Tuning a nanobody against a STAS/SEC14 domain

An arginine on one of the target's strands stood out at this site, with a glutamate, an aspartate and an asparagine from the starting nanobody gathered around it. The target was a STAS/SEC14 domain-containing protein from Alphaproteobacteria, possibly just one domain of it. All structures and binding effects here were computed, not measured.

Target: MPLHWIIDSRTRLVAVTAEGDFTRTDLEAYLRAVDGGGAVAWRKLFDARHGRPAMGQDDMLAVSVLFRGYHQRGPVGALALVVTDAQAERVSRALGVLASADRSMRIFDDLDKARRWIESVPA

Starting nanobody: QVKLEESGGGSVQTGGSLRLTCAASGRTSYVLLTGWFRQAPGKEREFVSGISRSGSFIGYADSVKGRFTISRDNAKNTVDLQMNSLKPEDTAIYYCAATNEFSRKLPMETFDYWGQGTQVTVSS

In silico complex, binder last:
Amino acid sequence: MPLHWIIDSRTRLVAVTAEGDFTRTDLEAYLRAVDGGGAVAWRKLFDARHGRPAMGQDDMLAVSVLFRGYHQRGPVGALALVVTDAQAERVSRALGVLASADRSMRIFDDLDKARRWIESVPA
Amino acid sequence: QVKLEESGGGSVQTGGSLRLTCAASGRTSYVLLTGWFRQAPGKEREFVSGISRSGSFIGYADSVKGRFTISRDNAKNTVDLQMNSLKPEDTAIYYCAATNEFSRKLPMETFDYWGQGTQVTVSS
Repeated sequence: MPLHWIIDSRTRLVAVTAEGDFTRTDLEAYLRAVDGGGAVAWRKLFDARHGRPAMGQDDMLAVSVLFRGYHQRGPVGALALVVTDAQAERVSRALGVLASADRSMRIFDDLDKARRWIESVPA
Repeated sequence: QVKLEESGGGSVQTGGSLRLTCAASGRTSYVLLTGWFRQAPGKEREFVSGISRSGSFIGYADSVKGRFTISRDNAKNTVDLQMNSLKPEDTAIYYCAATNEFSRKLPMETFDYWGQGTQVTVSS
């Protein structure tokens, strides 16, 4: 299972770790779990450093439609995303295209810095 | 770390034009927004314009809309501010700023990296 997540109601934080190749189906399963757990508006810490999207352009478009659907239903919560230097350019460009108007997002190379930032954002 | 260096400042008559360039170096792949702020003597630093890494989001302060144009060149790692129809009230130190945060509100507090500034003077 390439995506591992913890929905922590004490801190109102969703922590996600990617390990290996993950597909559109894997990401959709994650989003359904967040939605089913009532955590769509919660802060997210996503560690993608050890993950690789196994998704083509059609998969990415489908995922972006899903994100837009969640934004239309209400607030989605701030995102701290942790990447490697090799991933950073592609991810930084993609975040600017996929972002909704009202979500704060930050990109980091260090999990501890990302956690400190996301925990400083109001829950 | 990201280092920002502004260039292109100077003196110009009312109605003139200047082009500012912000050159970024270091770990620039993590920068999500780059912007320009300005500070006139005795005033607080204020937002002028900002642009996302992809160029898909661009913002302008109302006071410069229609006169200033922000653009980026990812191959050169630069962000330019073309300033046309300059007025004496545009006189300020102009600062380039960058952040690894995306926010459409563009508050000054979200910007992590700052240049040293370049003086723009518009004479009557």

Numbering runs sequentially along each chain, with no antibody scheme. The arginine was target R106, on the strand from M105 to F108. CDR3 paired with that strand, CDR1 reached between it and a neighbouring helix, and CDR2 met the helix around target S92 and G96.

Design 1. The swap was S103Y in CDR3, where the serine had no lasting contact with the target. Carrying it, the nanobody was predicted to bind about as well as the starting design, which stayed in place. The tyrosine lay against target D102, R103 and S104, while binder F102 picked up target G96 and binder R104 picked up target S100. Covering more of this polar loop apparently bought little.

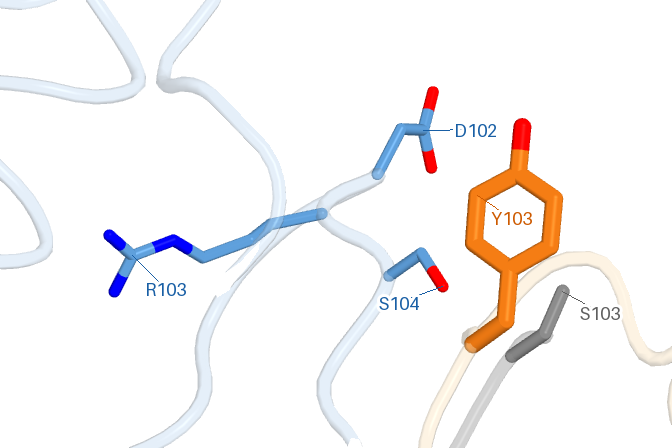
S103Y beside target D102, R103 and S104, with the old side chain gray, the new one orange and the target's residues blue. The close-ups each come from a single predicted structure, whose polar contacts are dashed; the text goes by what most predictions agree on, which may be fewer bonds.

Design 2. This combined Y30K, N100R and R104H. Binder Y30 had nestled among target V83, D85, A88, I107, F108 and D109, hydrogen bonding to D85 and the T84 backbone. N100 had hydrogen bonded to target R106 and the I107 backbone, and R104 had rested on target A101. Incorporating these swaps was predicted to reduce affinity sharply, and they were dropped. No reliable pose emerged. Losing the ring at 30 or putting a positive charge beside target R106 could each have hurt, but their effects were inseparable.

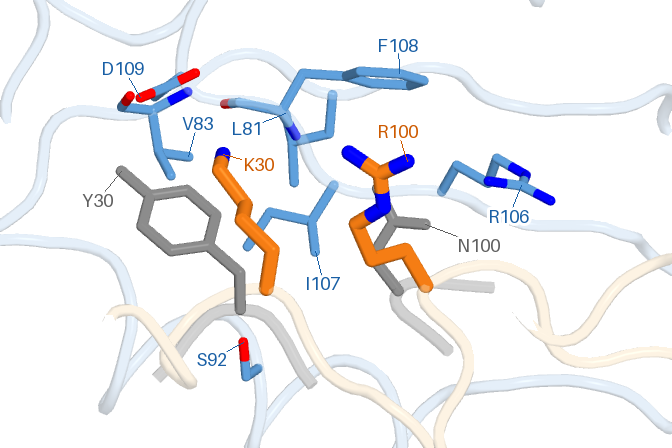
Y30K and N100R laid onto the earlier design's pose, near target V83, R106, I107, F108 and D109.

Design 3. Next came Y30W, R53S and S54W. Y30 occupied the pocket just described. In CDR2, R53 had formed a salt bridge with target E89 and leaned on S92 and R93, while S54 only grazed target R93, G96 and V97. The way I read the prediction, the trio was a gain for binding, and it became the best design so far. W30 filled the same pocket and kept a hydrogen bond to D85. S53 traded the salt bridge for a bond to the target's S92 backbone, and W54 spread over R93, L95, G96 and A99. Binder R104 gained a bond to the target's A99 backbone and framework N74 reached target R93, though binder S56 lost its bond to G96. Small helix residues leave room for a flat ring, so extra burial was a plausible cause, but no single swap could be credited.

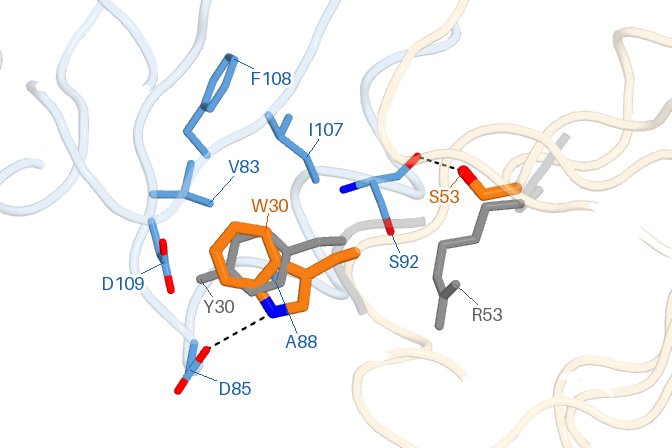
Y30W and R53S with target V83, D85, A88, S92, I107, F108 and D109.

Design 4. This tried N100S, S103I and K105G in CDR3. N100 had contacted target R106 and I107, S103 had brushed target R103 and S104, and K105 had hardly reached target D102. With these swaps, the complex was expected to be less stable than with the best design so far, so the set was rejected. S100 kept only the backbone pairing with I107, I103 touched target S104, and G105 made no persistent contact. Binder E101 also lost a hydrogen bond to target S104. Glycine may have loosened the loop, though this design alone could not assign blame.

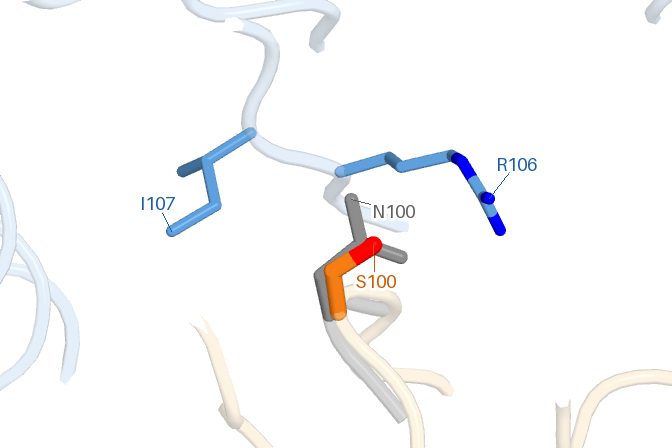
N100S next to target R106 and I107.

Design 5. R104I replaced the binder arginine that hydrogen bonded to the target's A99 backbone. Carrying it, the nanobody was predicted to be a much weaker binder than the best design so far, and the arginine stayed. Isoleucine rested on target A101 instead, and the bond from binder E101 to target S104 disappeared. A backbone carbonyl near a helix end is a natural partner for arginine, and a hydrocarbon side chain cannot donate to it, which probably contributed.

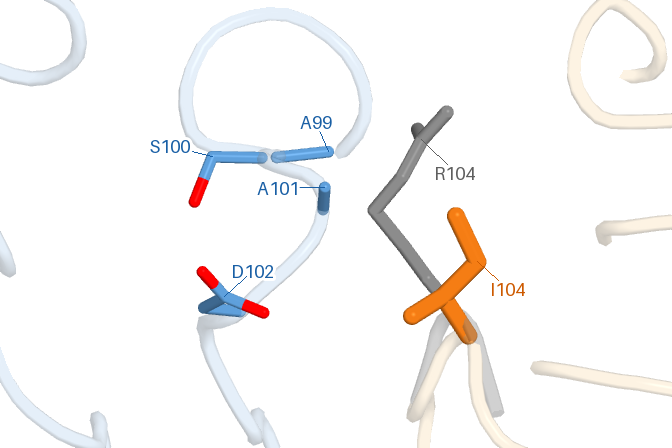
R104I near target A99, S100, A101 and D102.

Design 6. N100S was tested alone, removing the asparagine that packed and hydrogen bonded against target R106 and bonded to I107. Incorporating it was predicted to boost affinity, making this the best design so far. Serine retained just the backbone pairing with I107, and binder E101 again let go of target S104. The contacts, all losses, did not explain the gain; perhaps a smaller side chain let the strands pair more comfortably. The result suggested that design 4 had suffered from S103I, K105G or their combination.

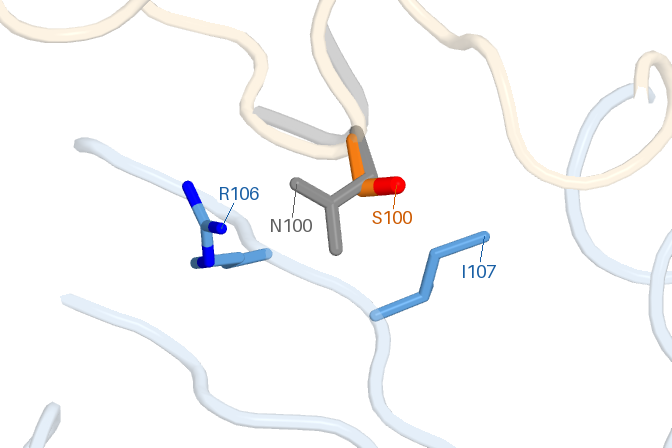
N100S with target R106 and I107.

Design 7. R104L again replaced the arginine bonded to the target's A99 backbone. As I read the model, it was a loss for binding against the best design so far, and it was not kept. Leucine settled on target A101, and binder F102 lost touch with target A99. With both leucine and isoleucine falling short, greasy contact here seemed a poor substitute for arginine's reach and hydrogen bond.

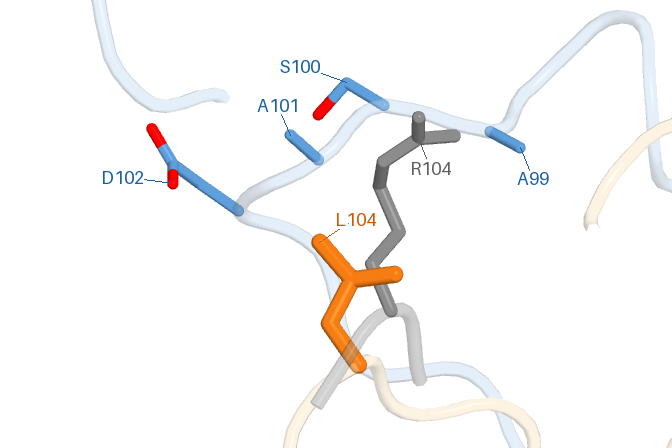
R104L near target A99, S100, A101 and D102.

Design 8. The swaps were T99L, F102M and R104H. Binder T99 had only skimmed target R106, F102 had packed on target A99 and M105 while pairing with the M105 backbone, and R104 had held the A99 carbonyl. Assuming the binder acquired all three, the complex was predicted to be far less stable, so the best design so far stood. The model found no convincing placement. Losing the ring and the arginine together may have unseated the CDR3 tip, although T99L could also have mattered.

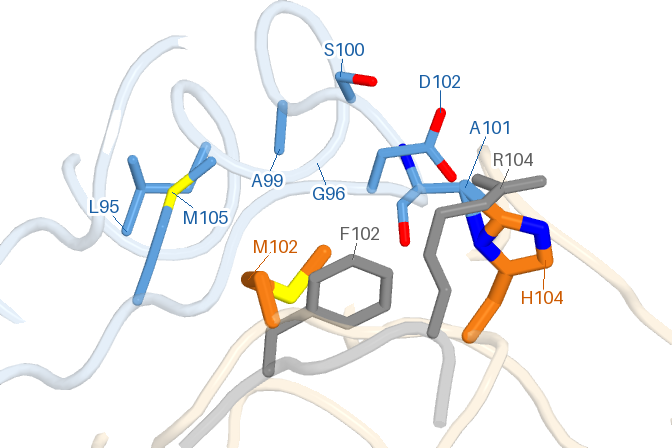
F102M and R104H with target L95, G96, A99, A101 and M105.

Design 9. M108I changed a CDR3 residue that had no consistent contact with the target. Carrying it, the nanobody was predicted to bind much like the best design so far, and methionine was retained. Isoleucine also stayed clear of the target, which probably explained the indifference. Binder S29 lost its backbone hydrogen bond to target S92 at no evident cost.

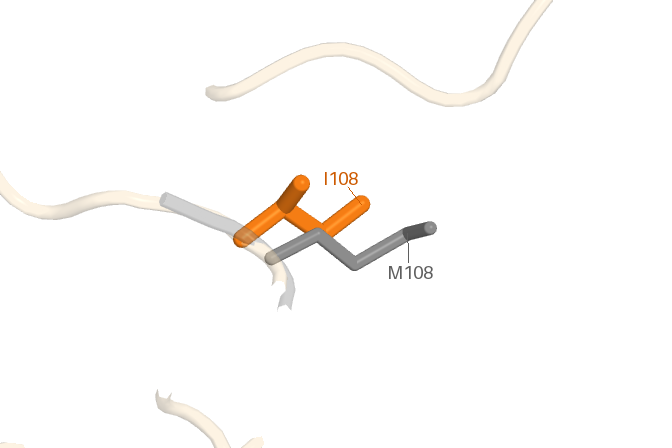
M108I, with no target residue close enough to be drawn.

Design 10. W30I removed the tryptophan seated among target V83, T84, D85, A88, I107, F108 and D109 and hydrogen bonded to D85. Incorporating it was predicted to cut affinity heavily relative to the best design so far, and it was discarded. Isoleucine scarcely reached I107, and binder S29 shifted from target A88, E89 and S92 to D85. Hydrophobicity alone evidently was not enough. Tyrosine and tryptophan both offered a broad ring and a donor for D85, and isoleucine had neither.

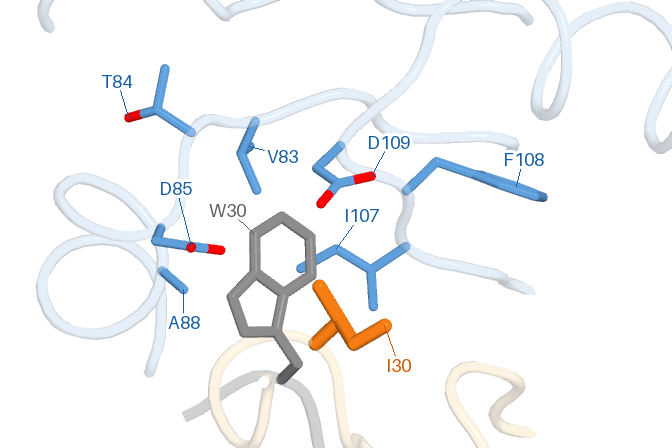
W30I with target V83, T84, D85, A88, I107, F108 and D109.

Design 11. This brought together W54N, S100W and S103L. Binder W54 had covered target L95, G96 and A99, S100 had paired with the I107 backbone, and S103 had lightly touched target R103 and S104. My reading of the prediction was a large loss for binding, leaving the best design so far unchanged. No trustworthy complex was obtained. Stripping the ring from the helix or forcing bulk into the strand pairing were both reasonable suspects, but neither was tested alone.

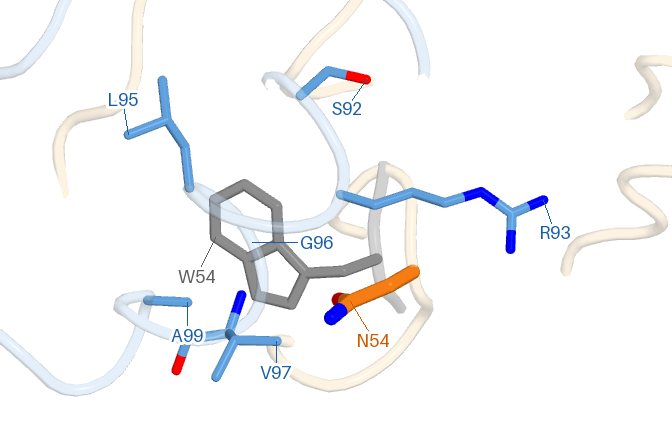
W54N near target S92, R93, L95, G96, V97 and A99.

Design 12. Here the swaps were S29L, W30K and S103Y. Binder S29 had sat against target A88 and E89 with a backbone bond to S92, W30 had filled its pocket, and S103 had been at the fringe of the target's loop. With all three, the complex was expected to be much less stable than with the best design so far, and none was carried forward. The pose was too uncertain to interpret. Since S103Y had been neutral earlier and W30I costly, I suspected the missing ring most, without clearing S29L.

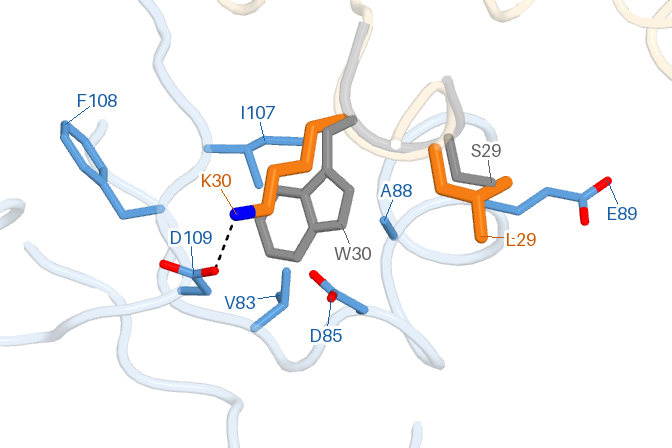
W30K and S29L with target V83, D85, A88, E89, I107, F108 and D109.

Design 13. L32F enlarged the CDR1 leucine that lay on target S92, L95 and I107. Carrying it, the nanobody was predicted to bind far more weakly than the best design so far, so leucine remained. Phenylalanine touched the same residues, but binder W54 moved off target L95, G96 and A99 and onto E89 and S92. The space between helix and strand was probably already full, so the extra bulk displaced a neighbour.

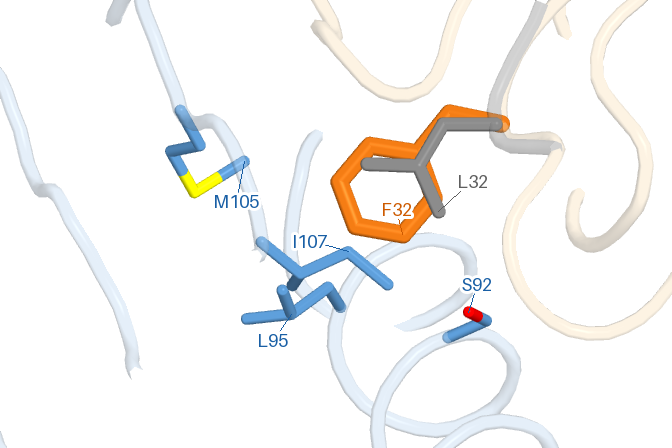
L32F with target S92, L95, M105 and I107.

Design 14. R27W replaced the CDR1 arginine that formed salt bridges with target D85 and D109. Incorporating it was predicted to reduce affinity compared with the best design so far, and it was rejected. Tryptophan made only glancing contact with D109. This acidic rim seemed to want a positive charge, which a large neutral ring could not supply.

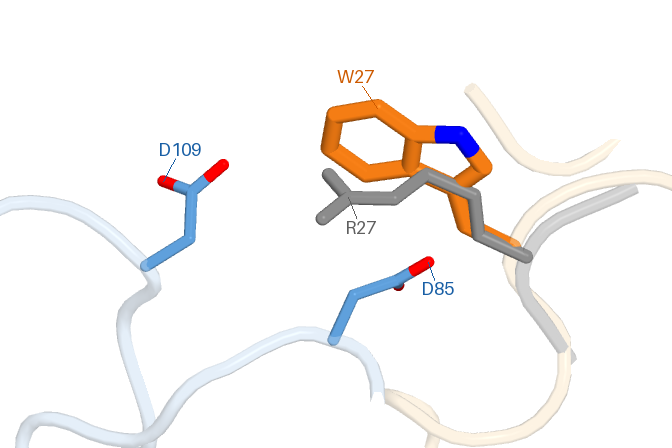
R27W beside target D85 and D109.

Design 15. T110I changed a CDR3 threonine that only just reached target R106. The way I read the prediction, it was a gain for binding over the best design so far, and it was kept. Isoleucine was equally marginal against R106, but binder E101 regained its hydrogen bond to target S104. Direct contacts did not explain the gain. The swap may have steadied CDR3, though design 6 had improved while losing that same bond.

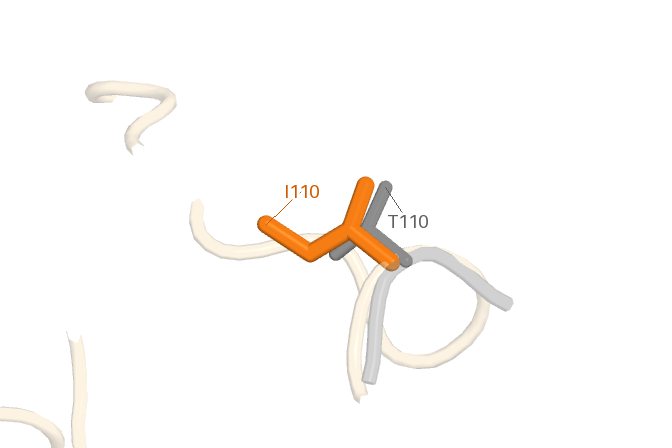
T110I, with no target residue near enough to be shown.

Design 15 was the best overall, carrying Y30W, R53S, S54W, N100S and T110I. It had a confidently modelled interface and was predicted to bind far better than the starting nanobody.

Final nanobody: QVKLEESGGGSVQTGGSLRLTCAASGRTSWVLLTGWFRQAPGKEREFVSGISSWGSFIGYADSVKGRFTISRDNAKNTVDLQMNSLKPEDTAIYYCAATSEFSRKLPMEIFDYWGQGTQVTVSS

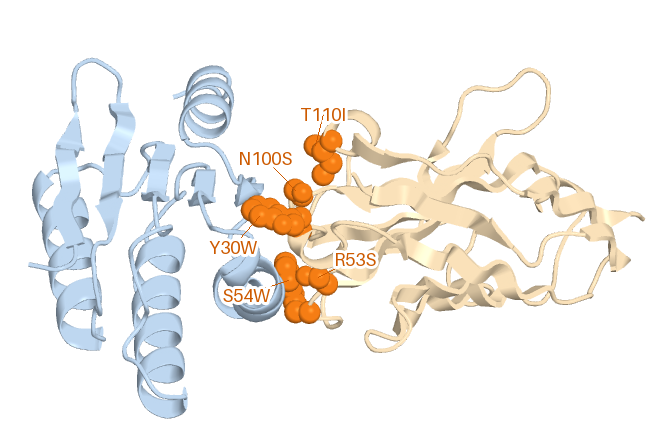
The whole final complex, with the target pale blue, the binder pale orange and the side chains that differ from the start as orange spheres.

For this target, the predictions favored a large aromatic at binder position 30 that could donate a hydrogen bond to target D85, arginine at 27 for target D85 and D109, and leucine at 32 between helix and strand. Serine at 53 and tryptophan at 54 suited the helix, though they were only favored as a package with W30. In CDR3, the preferred arrangement had a small serine at 100 and F102 pairing with the target strand, acidic E101 and D112 flanking target R106, arginine at 104 reaching the target's A99 backbone, and isoleucine at 110. The predictions argued against isoleucine at 30, phenylalanine at 32, tryptophan at 27 and aliphatic replacements at 104, while the single swaps at 103 and 108 offered nothing.